Student: The target is N5-carboxyaminoimidazole ribonucleotide mutase, a purine biosynthesis enzyme, here from Gammaproteobacteria. Its sequence is: MSALVGVIMGSKSDWSTLSHTADMLEKLGIPYEVKVVSAHRTPDLLFQYADEAEGRGIEVIIAGAGGAAHLPGMCAAKTHLPVLGVPVQSSMLSGVDSLLSIVQMPAGIPVATLAIGKAGAINAALLSASILGAKHPQFHAALKKFRAEQTDSVLDNPDPRHA

The binder is a nanobody, numbered sequentially along its chain, and starts as: QVQLVESGGGLVQPGGSLRLSCAASGFTFDDASMNWVRQPPGKGLEWVSGITIKGGATTYADSVEGRFTIIRDNDKKMVYLQMTSLKTEDTAVYYCAREDLFGSDSGESVLYVEGQGTQVTVSS

Backbone model:
Amino acid sequence: MSALVGVIMGSKSDWSTLSHTADMLEKLGIPYEVKVVSAHRTPDLLFQYADEAEGRGIEVIIAGAGGAAHLPGMCAAKTHLPVLGVPVQSSMLSGVDSLLSIVQMPAGIPVATLAIGKAGAINAALLSASILGAKHPQFHAALKKFRAEQTDSVLDNPDPRHA
Amino acid sequence: QVQLVESGGGLVQPGGSLRLSCAASGFTFDDASMNWVRQPPGKGLEWVSGITIKGGATTYADSVEGRFTIIRDNDKKMVYLQMTSLKTEDTAVYYCAREDLFGSDSGESVLYVEGQGTQVTVSS
Repeated sequence: MSALVGVIMGSKSDWSTLSHTADMLEKLGIPYEVKVVSAHRTPDLLFQYADEAEGRGIEVIIAGAGGAAHLPGMCAAKTHLPVLGVPVQSSMLSGVDSLLSIVQMPAGIPVATLAIGKAGAINAALLSASILGAKHPQFHAALKKFRAEQTDSVLDNPDPRHA
Repeated sequence: QVQLVESGGGLVQPGGSLRLSCAASGFTFDDASMNWVRQPPGKGLEWVSGITIKGGATTYADSVEGRFTIIRDNDKKMVYLQMTSLKTEDTAVYYCAREDLFGSDSGESVLYVEGQGTQVTVSS
């Protein structure tokens, strides 16, 4: 099955965050691929990935990086596909450096930037479903189902002292 | 209540193979990524392998990559660890561990070790 979402990250250590993107994409039934692509250590691979992604059927790229998190911006510069940036928590600044490195793109080359960490990783997958849903009605339906189940879960357990 | 029951450990010679099993109950298995962790003698817990909620991606510690394979069966609520080319350094108690899709709001990954574990001993 051909991937519609490319999930890239700067190192294997980012997987502890981006695995939550993969989990949510799987829950939504969205075909995806994962790849470690270091912006600073393998820049030619990154540019090749970004250049070829659209021709391979990728419609959304999710890029996670921490610290000097240049991967999403560099990817966005080499493709017209939507690039969603996930700031990974870092040891020195707890992901604030990651967030600012990703969100502060110059005018003309956007990166849609999510929350730091697990919440952002999950929401990147959900936003991918919103983007894909315009062309793929099954993902729009999956997103609506997810949202309804989330609402029902809260309504069924309103007392915070009960599970 | 949550239960994870590990089995399949034993004594094996270097170069040998074992398949560990983990039977899960008491939680929504299909919403949890599953992992194997191990505790070597006299040491702390060490992450071994992980698998996404439907098995679309698997990951391995560098020390076991190429030798171990993690598998899940969501219909049976089972996780397996197929171990080959075992080394004396693989001697440990092995635990399966879950991470719920919406467990921690802090952004940290938290692995819940809840079973008794299964002993793997690799010795000539």

Where does it sit?

Tutor: On a mostly helical surface. Binder residues 52 to 59 cover target W15, D23, E26 and K27, while the binder loop from 99 to 109 reaches target H20, M24, K118 and I122. All structures and effects here come from computational prediction, and none is confirmed by experiment.

Student: What does E108→G do? Binder E108 has no stable contact with the target.

Tutor: Computed binding is essentially unchanged, so the start remains our working design. Glycine finds no partner either.

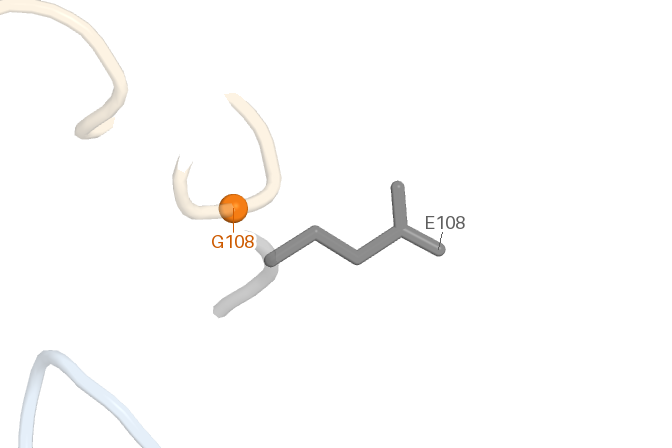
E108→G, with the old side chain gray and the new orange; target residues, blue in close-ups, are too distant to appear here. In every panel, a dashed line is a polar contact in that particular model; the text follows the consensus of the predictions, so the two can differ.

Student: And G56→R/F102→D? The G56 backbone hydrogen-bonds to target E26, and F102 rests against target M24, I122 and F146.

Tutor: This variant ranks far lower, and the binder cannot be placed reliably. A carboxylate probably suits that hydrophobic patch poorly, though the arginine may contribute.

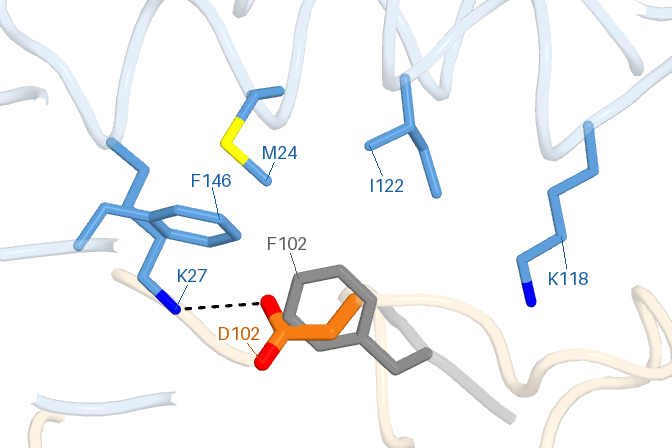
F102→D beside target M24, I122 and F146.

Student: What about I53→H/T59→I? I53 lies against target D23, E26 and K27, and T59 touches and hydrogen-bonds to target W15.

Tutor: Computed binding drops sharply, leaving no dependable structure. Histidine may fit badly against the helix, and isoleucine lacks threonine's hydroxyl, but their effects cannot be separated.

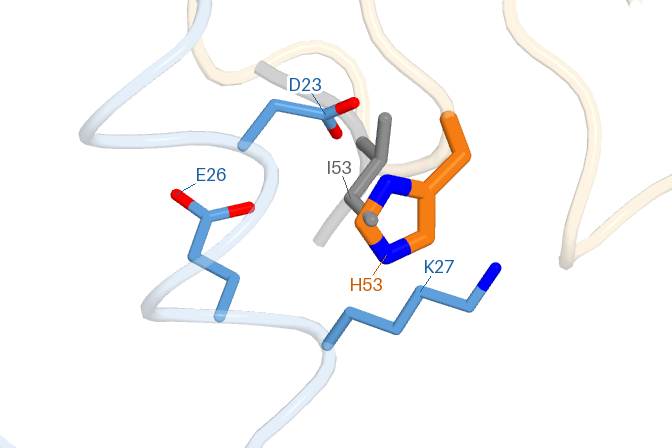
I53→H beside target D23, E26 and K27.

Student: How does G56→Q/G103→D fare? G56 has its backbone bond to target E26, and G103 grazes target K118.

Tutor: It is predicted to improve binding and becomes the working design. Q56 contacts target E26 and Y32 and hydrogen-bonds to the Y32 backbone, while binder L101 gains contact with target I122. D103 still only grazes K118, so glutamine's reach is the likelier explanation, although charge attraction could help.

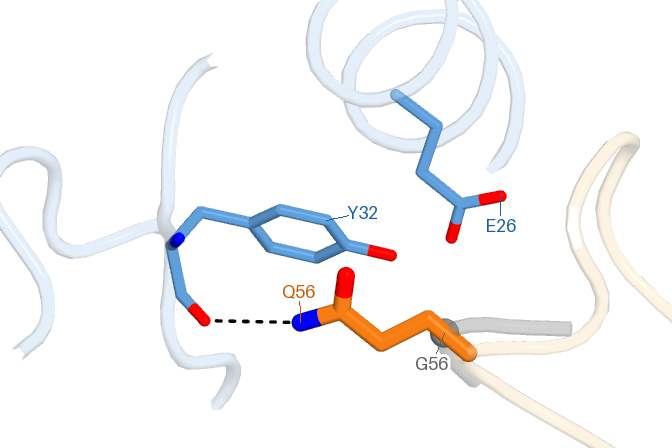
G56→Q with target E26 and Y32.

Student: And K54→I? K54 leans on target E26, making hydrogen bonds that involve each residue's backbone.

Tutor: That ranks lower. Isoleucine keeps the packing and the bond from its own backbone, but loses the one to E26's backbone. Its branching next to the main chain may also suit this turn poorly.

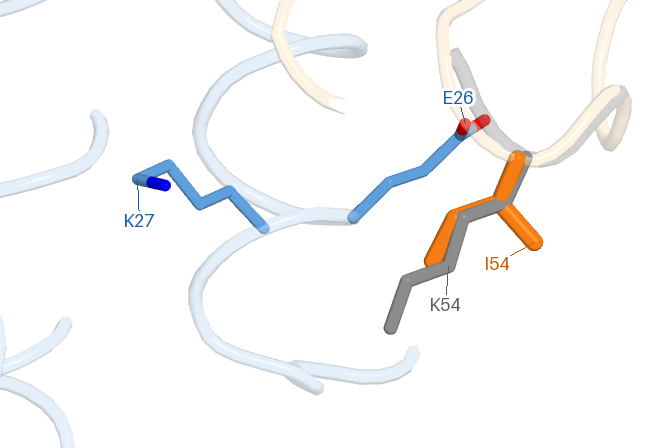
K54→I near target E26 and K27.

Student: What happens with D100→A/F102→L? The D100 backbone bonds to target K118, and F102 now touches target M24, K27 and F146.

Tutor: Computed binding goes down. Neither new residue holds a contact, and binder L101 loses its packing too, although binder E99 and S109 pick up target K118. The loop seems to shift, and either substitution could be responsible.

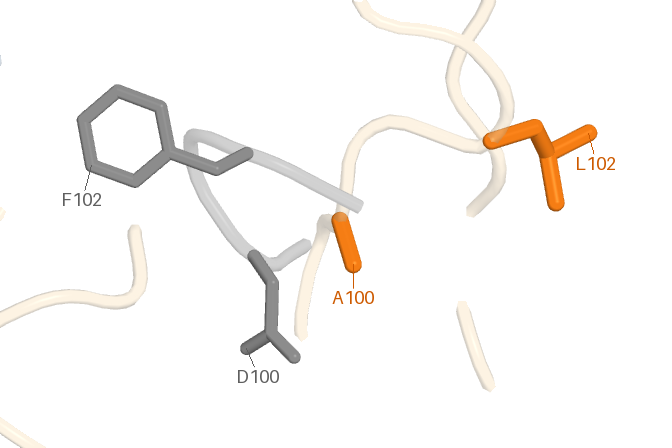
D100→A/F102→L, with the earlier binder superimposed on the new pose.

Student: And K54→L/G107→D? K54 holds target E26, and G107 shares a backbone-to-backbone hydrogen bond with target K118.

Tutor: It ranks about level, so the working design stays. D107 only brushes K118, and L54 keeps the same contacts as isoleucine did. Unless D107 compensates, that suggests shape matters more at 54 than the lost hydrogen bond.

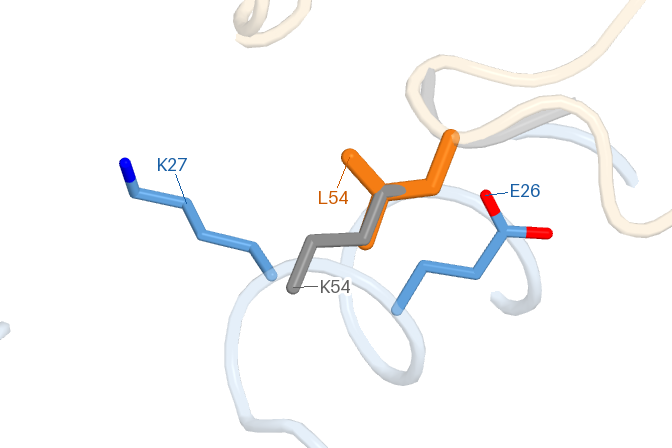
K54→L near target E26 and K27.

Student: What of A32→S/K54→V? Binder A32 has no lasting target contact, and K54 again starts on target E26.

Tutor: The calculation strongly disfavors it. S32 gains nothing and V54 makes the same contacts as leucine, so contacts don't explain the drop. Valine shares isoleucine's beta branching, a plausible liability, but S32 could also disturb the nanobody internally.

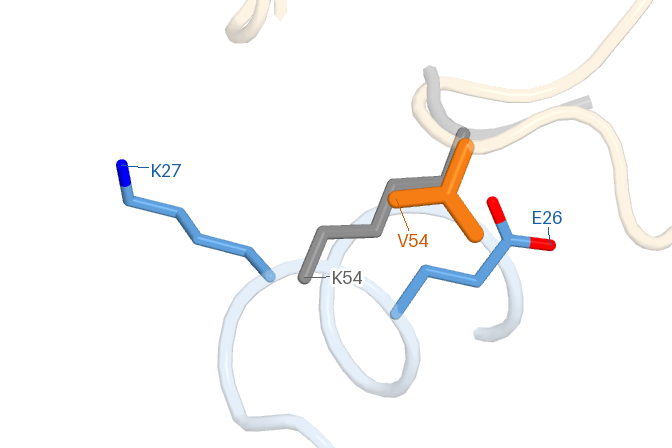
K54→V near target E26 and K27.

Student: How about G55→H/S104→R? G55 lightly touches target E26, and S104 has no regular partner on the target.

Tutor: This is predicted to impair binding severely, and no reliable arrangement emerges. The turn may need glycine's small size or flexibility, or arginine may be unwelcome near target K118.

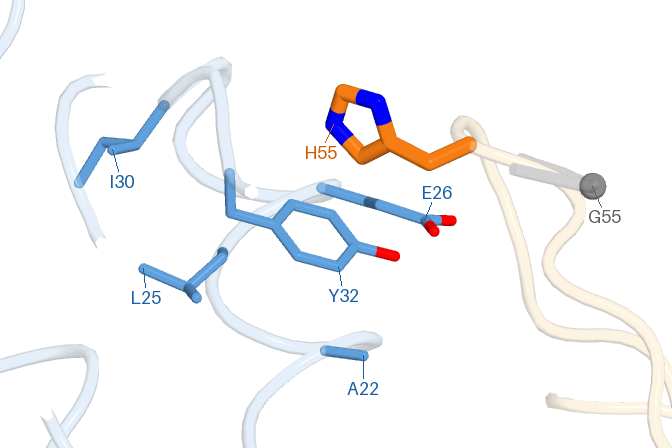
G55→H, overlaid on the earlier pose, near target A22, E26 and Y32.

Student: And G55→M/T59→N? G55 skims target E26, while T59 rests on target W15.

Tutor: It also ranks far lower, with the binder's position uncertain. Both variants replacing G55 fare badly, which suggests little room there, though each carries another substitution.

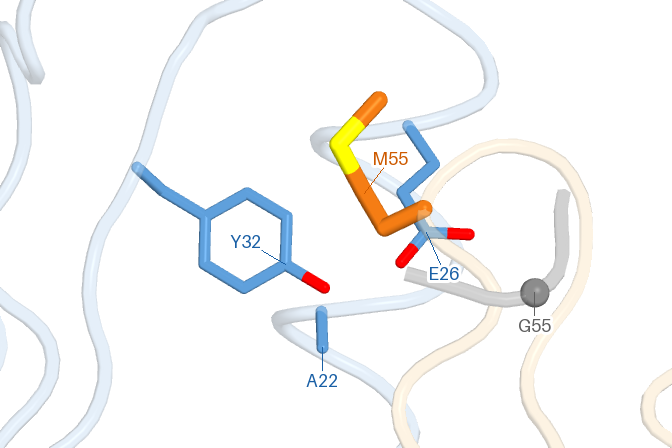
G55→M, overlaid on the earlier pose, near target A22, E26 and Y32.

Student: What does K54→R/L101→A do? K54 engages target E26; L101 touches target D23, M24 and I122, and its backbone bonds to target K118.

Tutor: Computed binding goes up, and both substitutions join the working design. R54 keeps its packing and its own backbone's bond to E26. A101 touches D23 and makes a backbone hydrogen bond to target H20. Binder F102 trades target F146 for D23, and the binder's D103 backbone now bonds to K118. The smaller alanine may let the loop settle differently, but arginine could share the credit.

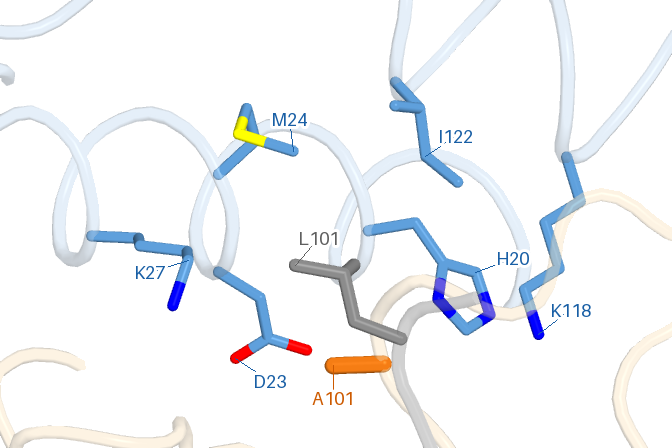
L101→A among target H20, D23, M24, K118 and I122.

Student: And I53→R/T59→A? I53 lies across target D23, E26 and K27, and T59 against target W15.

Tutor: Computed binding falls steeply. R53 forms a salt bridge with D23 but brings positive charge close to K27. A59 still touches W15, while binder T52 loses that contact and binder A101 loses its bond to target H20. Repulsion and disturbed packing probably outweigh the new bridge.

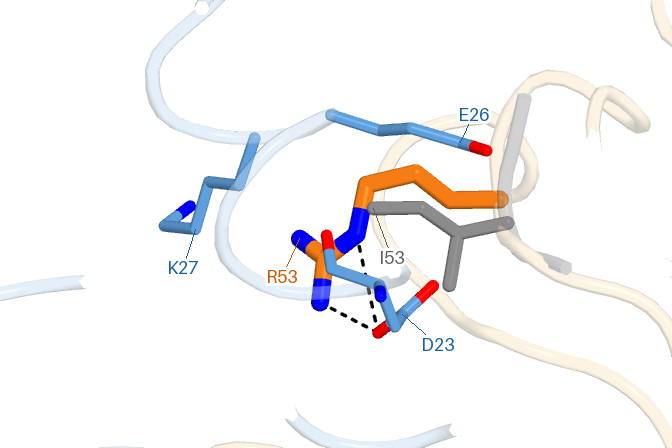
I53→R beside target D23, E26 and K27.

Student: What about D103→G/E108→K? The D103 backbone bonds to target K118, and E108 has no stable target contact.

Tutor: The ranking hardly moves, and the working design stands. G103 only grazes target K118 and I122, and K108 stays free. Neither acidic side chain seems essential.

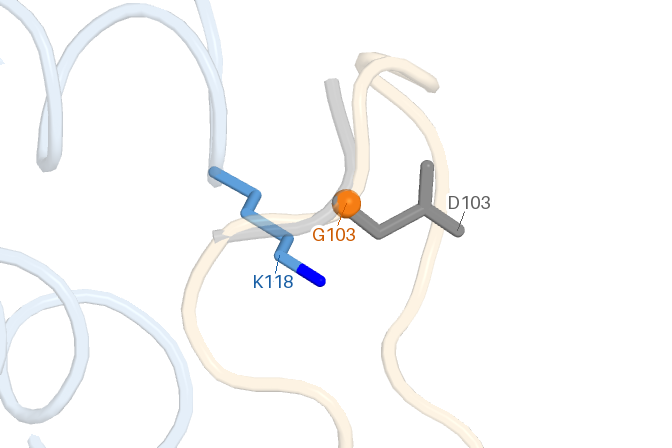
D103→G beside target K118.

Student: And S104→D, where the serine has no consistent target contact?

Tutor: The calculation is indifferent, so serine stays. D104 touches target K118 and A119, but those contacts apparently add little.

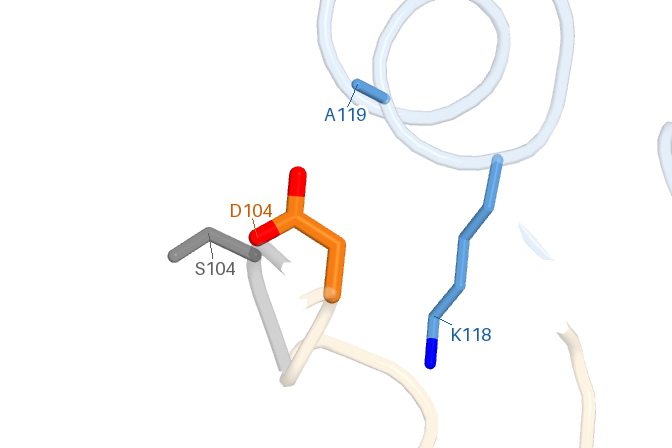
S104→D with target K118 and A119.

Student: How does G107→S do? G107 now just brushes target K118.

Tutor: Predicted binding is about the same, and glycine is retained. Serine brushes target Q89 instead, consistent with a tolerant position at the rim.

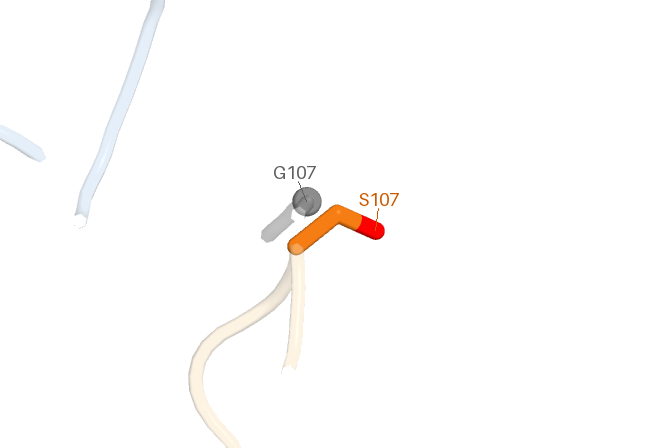
G107→S, with no target residue near enough to draw.

Student: And S33→K/T52→Y? S33 grazes target D23; T52 sits against target W15 and D23 and hydrogen-bonds to target E26.

Tutor: The pair is heavily disfavored by the calculation, with no trustworthy placement. Both replacements are much larger and may crowd the helix.

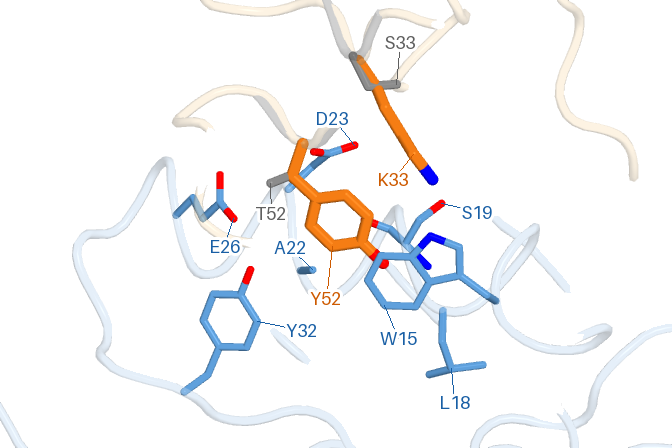
S33→K/T52→Y, overlaid on the earlier pose, near target W15, D23 and E26.

Student: What about T52→K/F102→E? T52 has those same partners, and F102 lies on target D23, M24 and K27.

Tutor: It ranks far lower, again without a credible complex. Lysine may be too long for threonine's niche, and glutamate would put negative charge beside D23 and hydrophobic M24. Either might suffice.

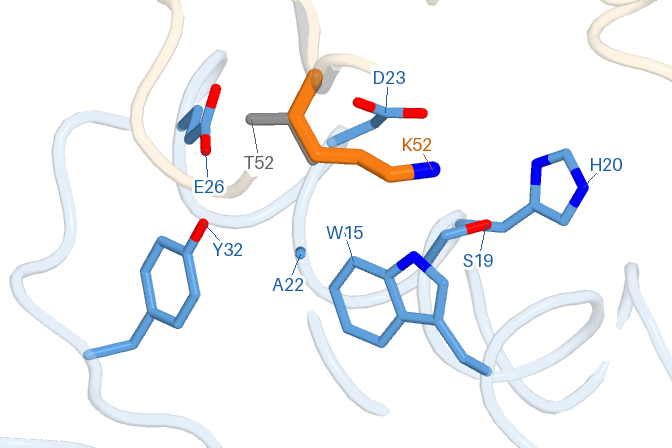
T52→K, overlaid on the earlier pose, near target W15, D23 and E26.

Student: And A57→V? A57 touches target W15.

Tutor: This is favored by the calculation and is carried forward. Valine keeps W15 and also reaches target Y32 and V34. Its extra methyl groups likely fill that hydrophobic patch, outweighing the loss of binder E65's salt bridge to target K12.

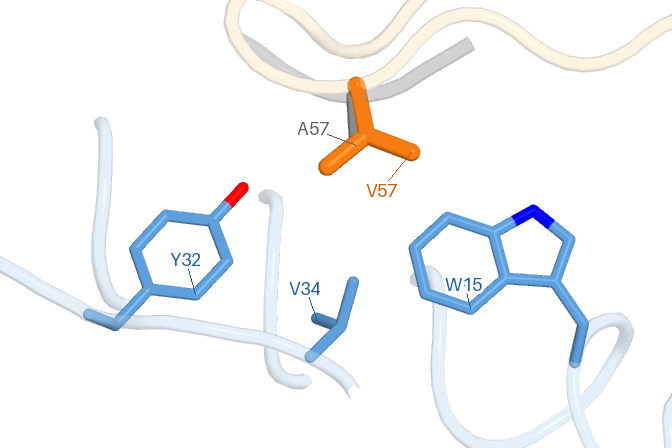
A57→V with target W15, Y32 and V34.

Student: Which design is best overall?

Tutor: The one carrying K54→R/G56→Q/A57→V/L101→A/G103→D, which ranks far above the start and has a confidently predicted interface: QVQLVESGGGLVQPGGSLRLSCAASGFTFDDASMNWVRQPPGKGLEWVSGITIRGQVTTYADSVEGRFTIIRDNDKKMVYLQMTSLKTEDTAVYYCAREDAFDSDSGESVLYVEGQGTQVTVSS

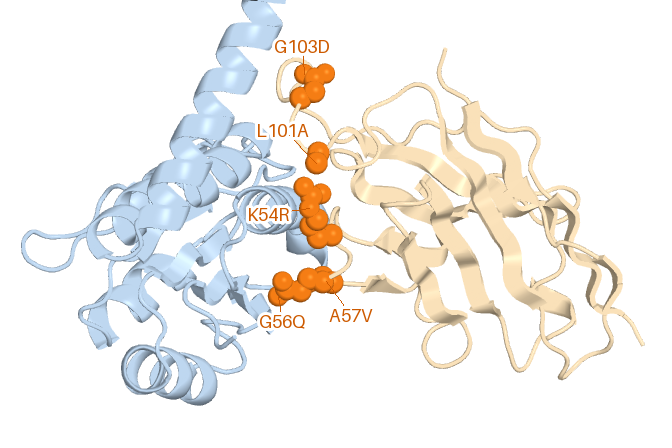
The final complex, with the target pale blue, the binder pale orange and side chains that differ from the start as orange spheres.

Student: So what does this target want from a binder?

Tutor: The predictions favor a compact hydrophobic side chain at binder 57 against target W15, Y32 and V34; valine there is the only gain traced to a single substitution. Along target D23, M24, E26 and K27, they favor small, polar T52, aliphatic I53 and aromatic F102. Paired changes also support glutamine at binder 56, arginine or lysine at 54, alanine at 101, and keeping T59 on target W15. Binder 103, 107 and 108 look tolerant.

They argue against bulk at binder 52 or 55, beta branching at 54, positive charge at 53 and acids at 102, though most of those warnings rest on variants with two substitutions.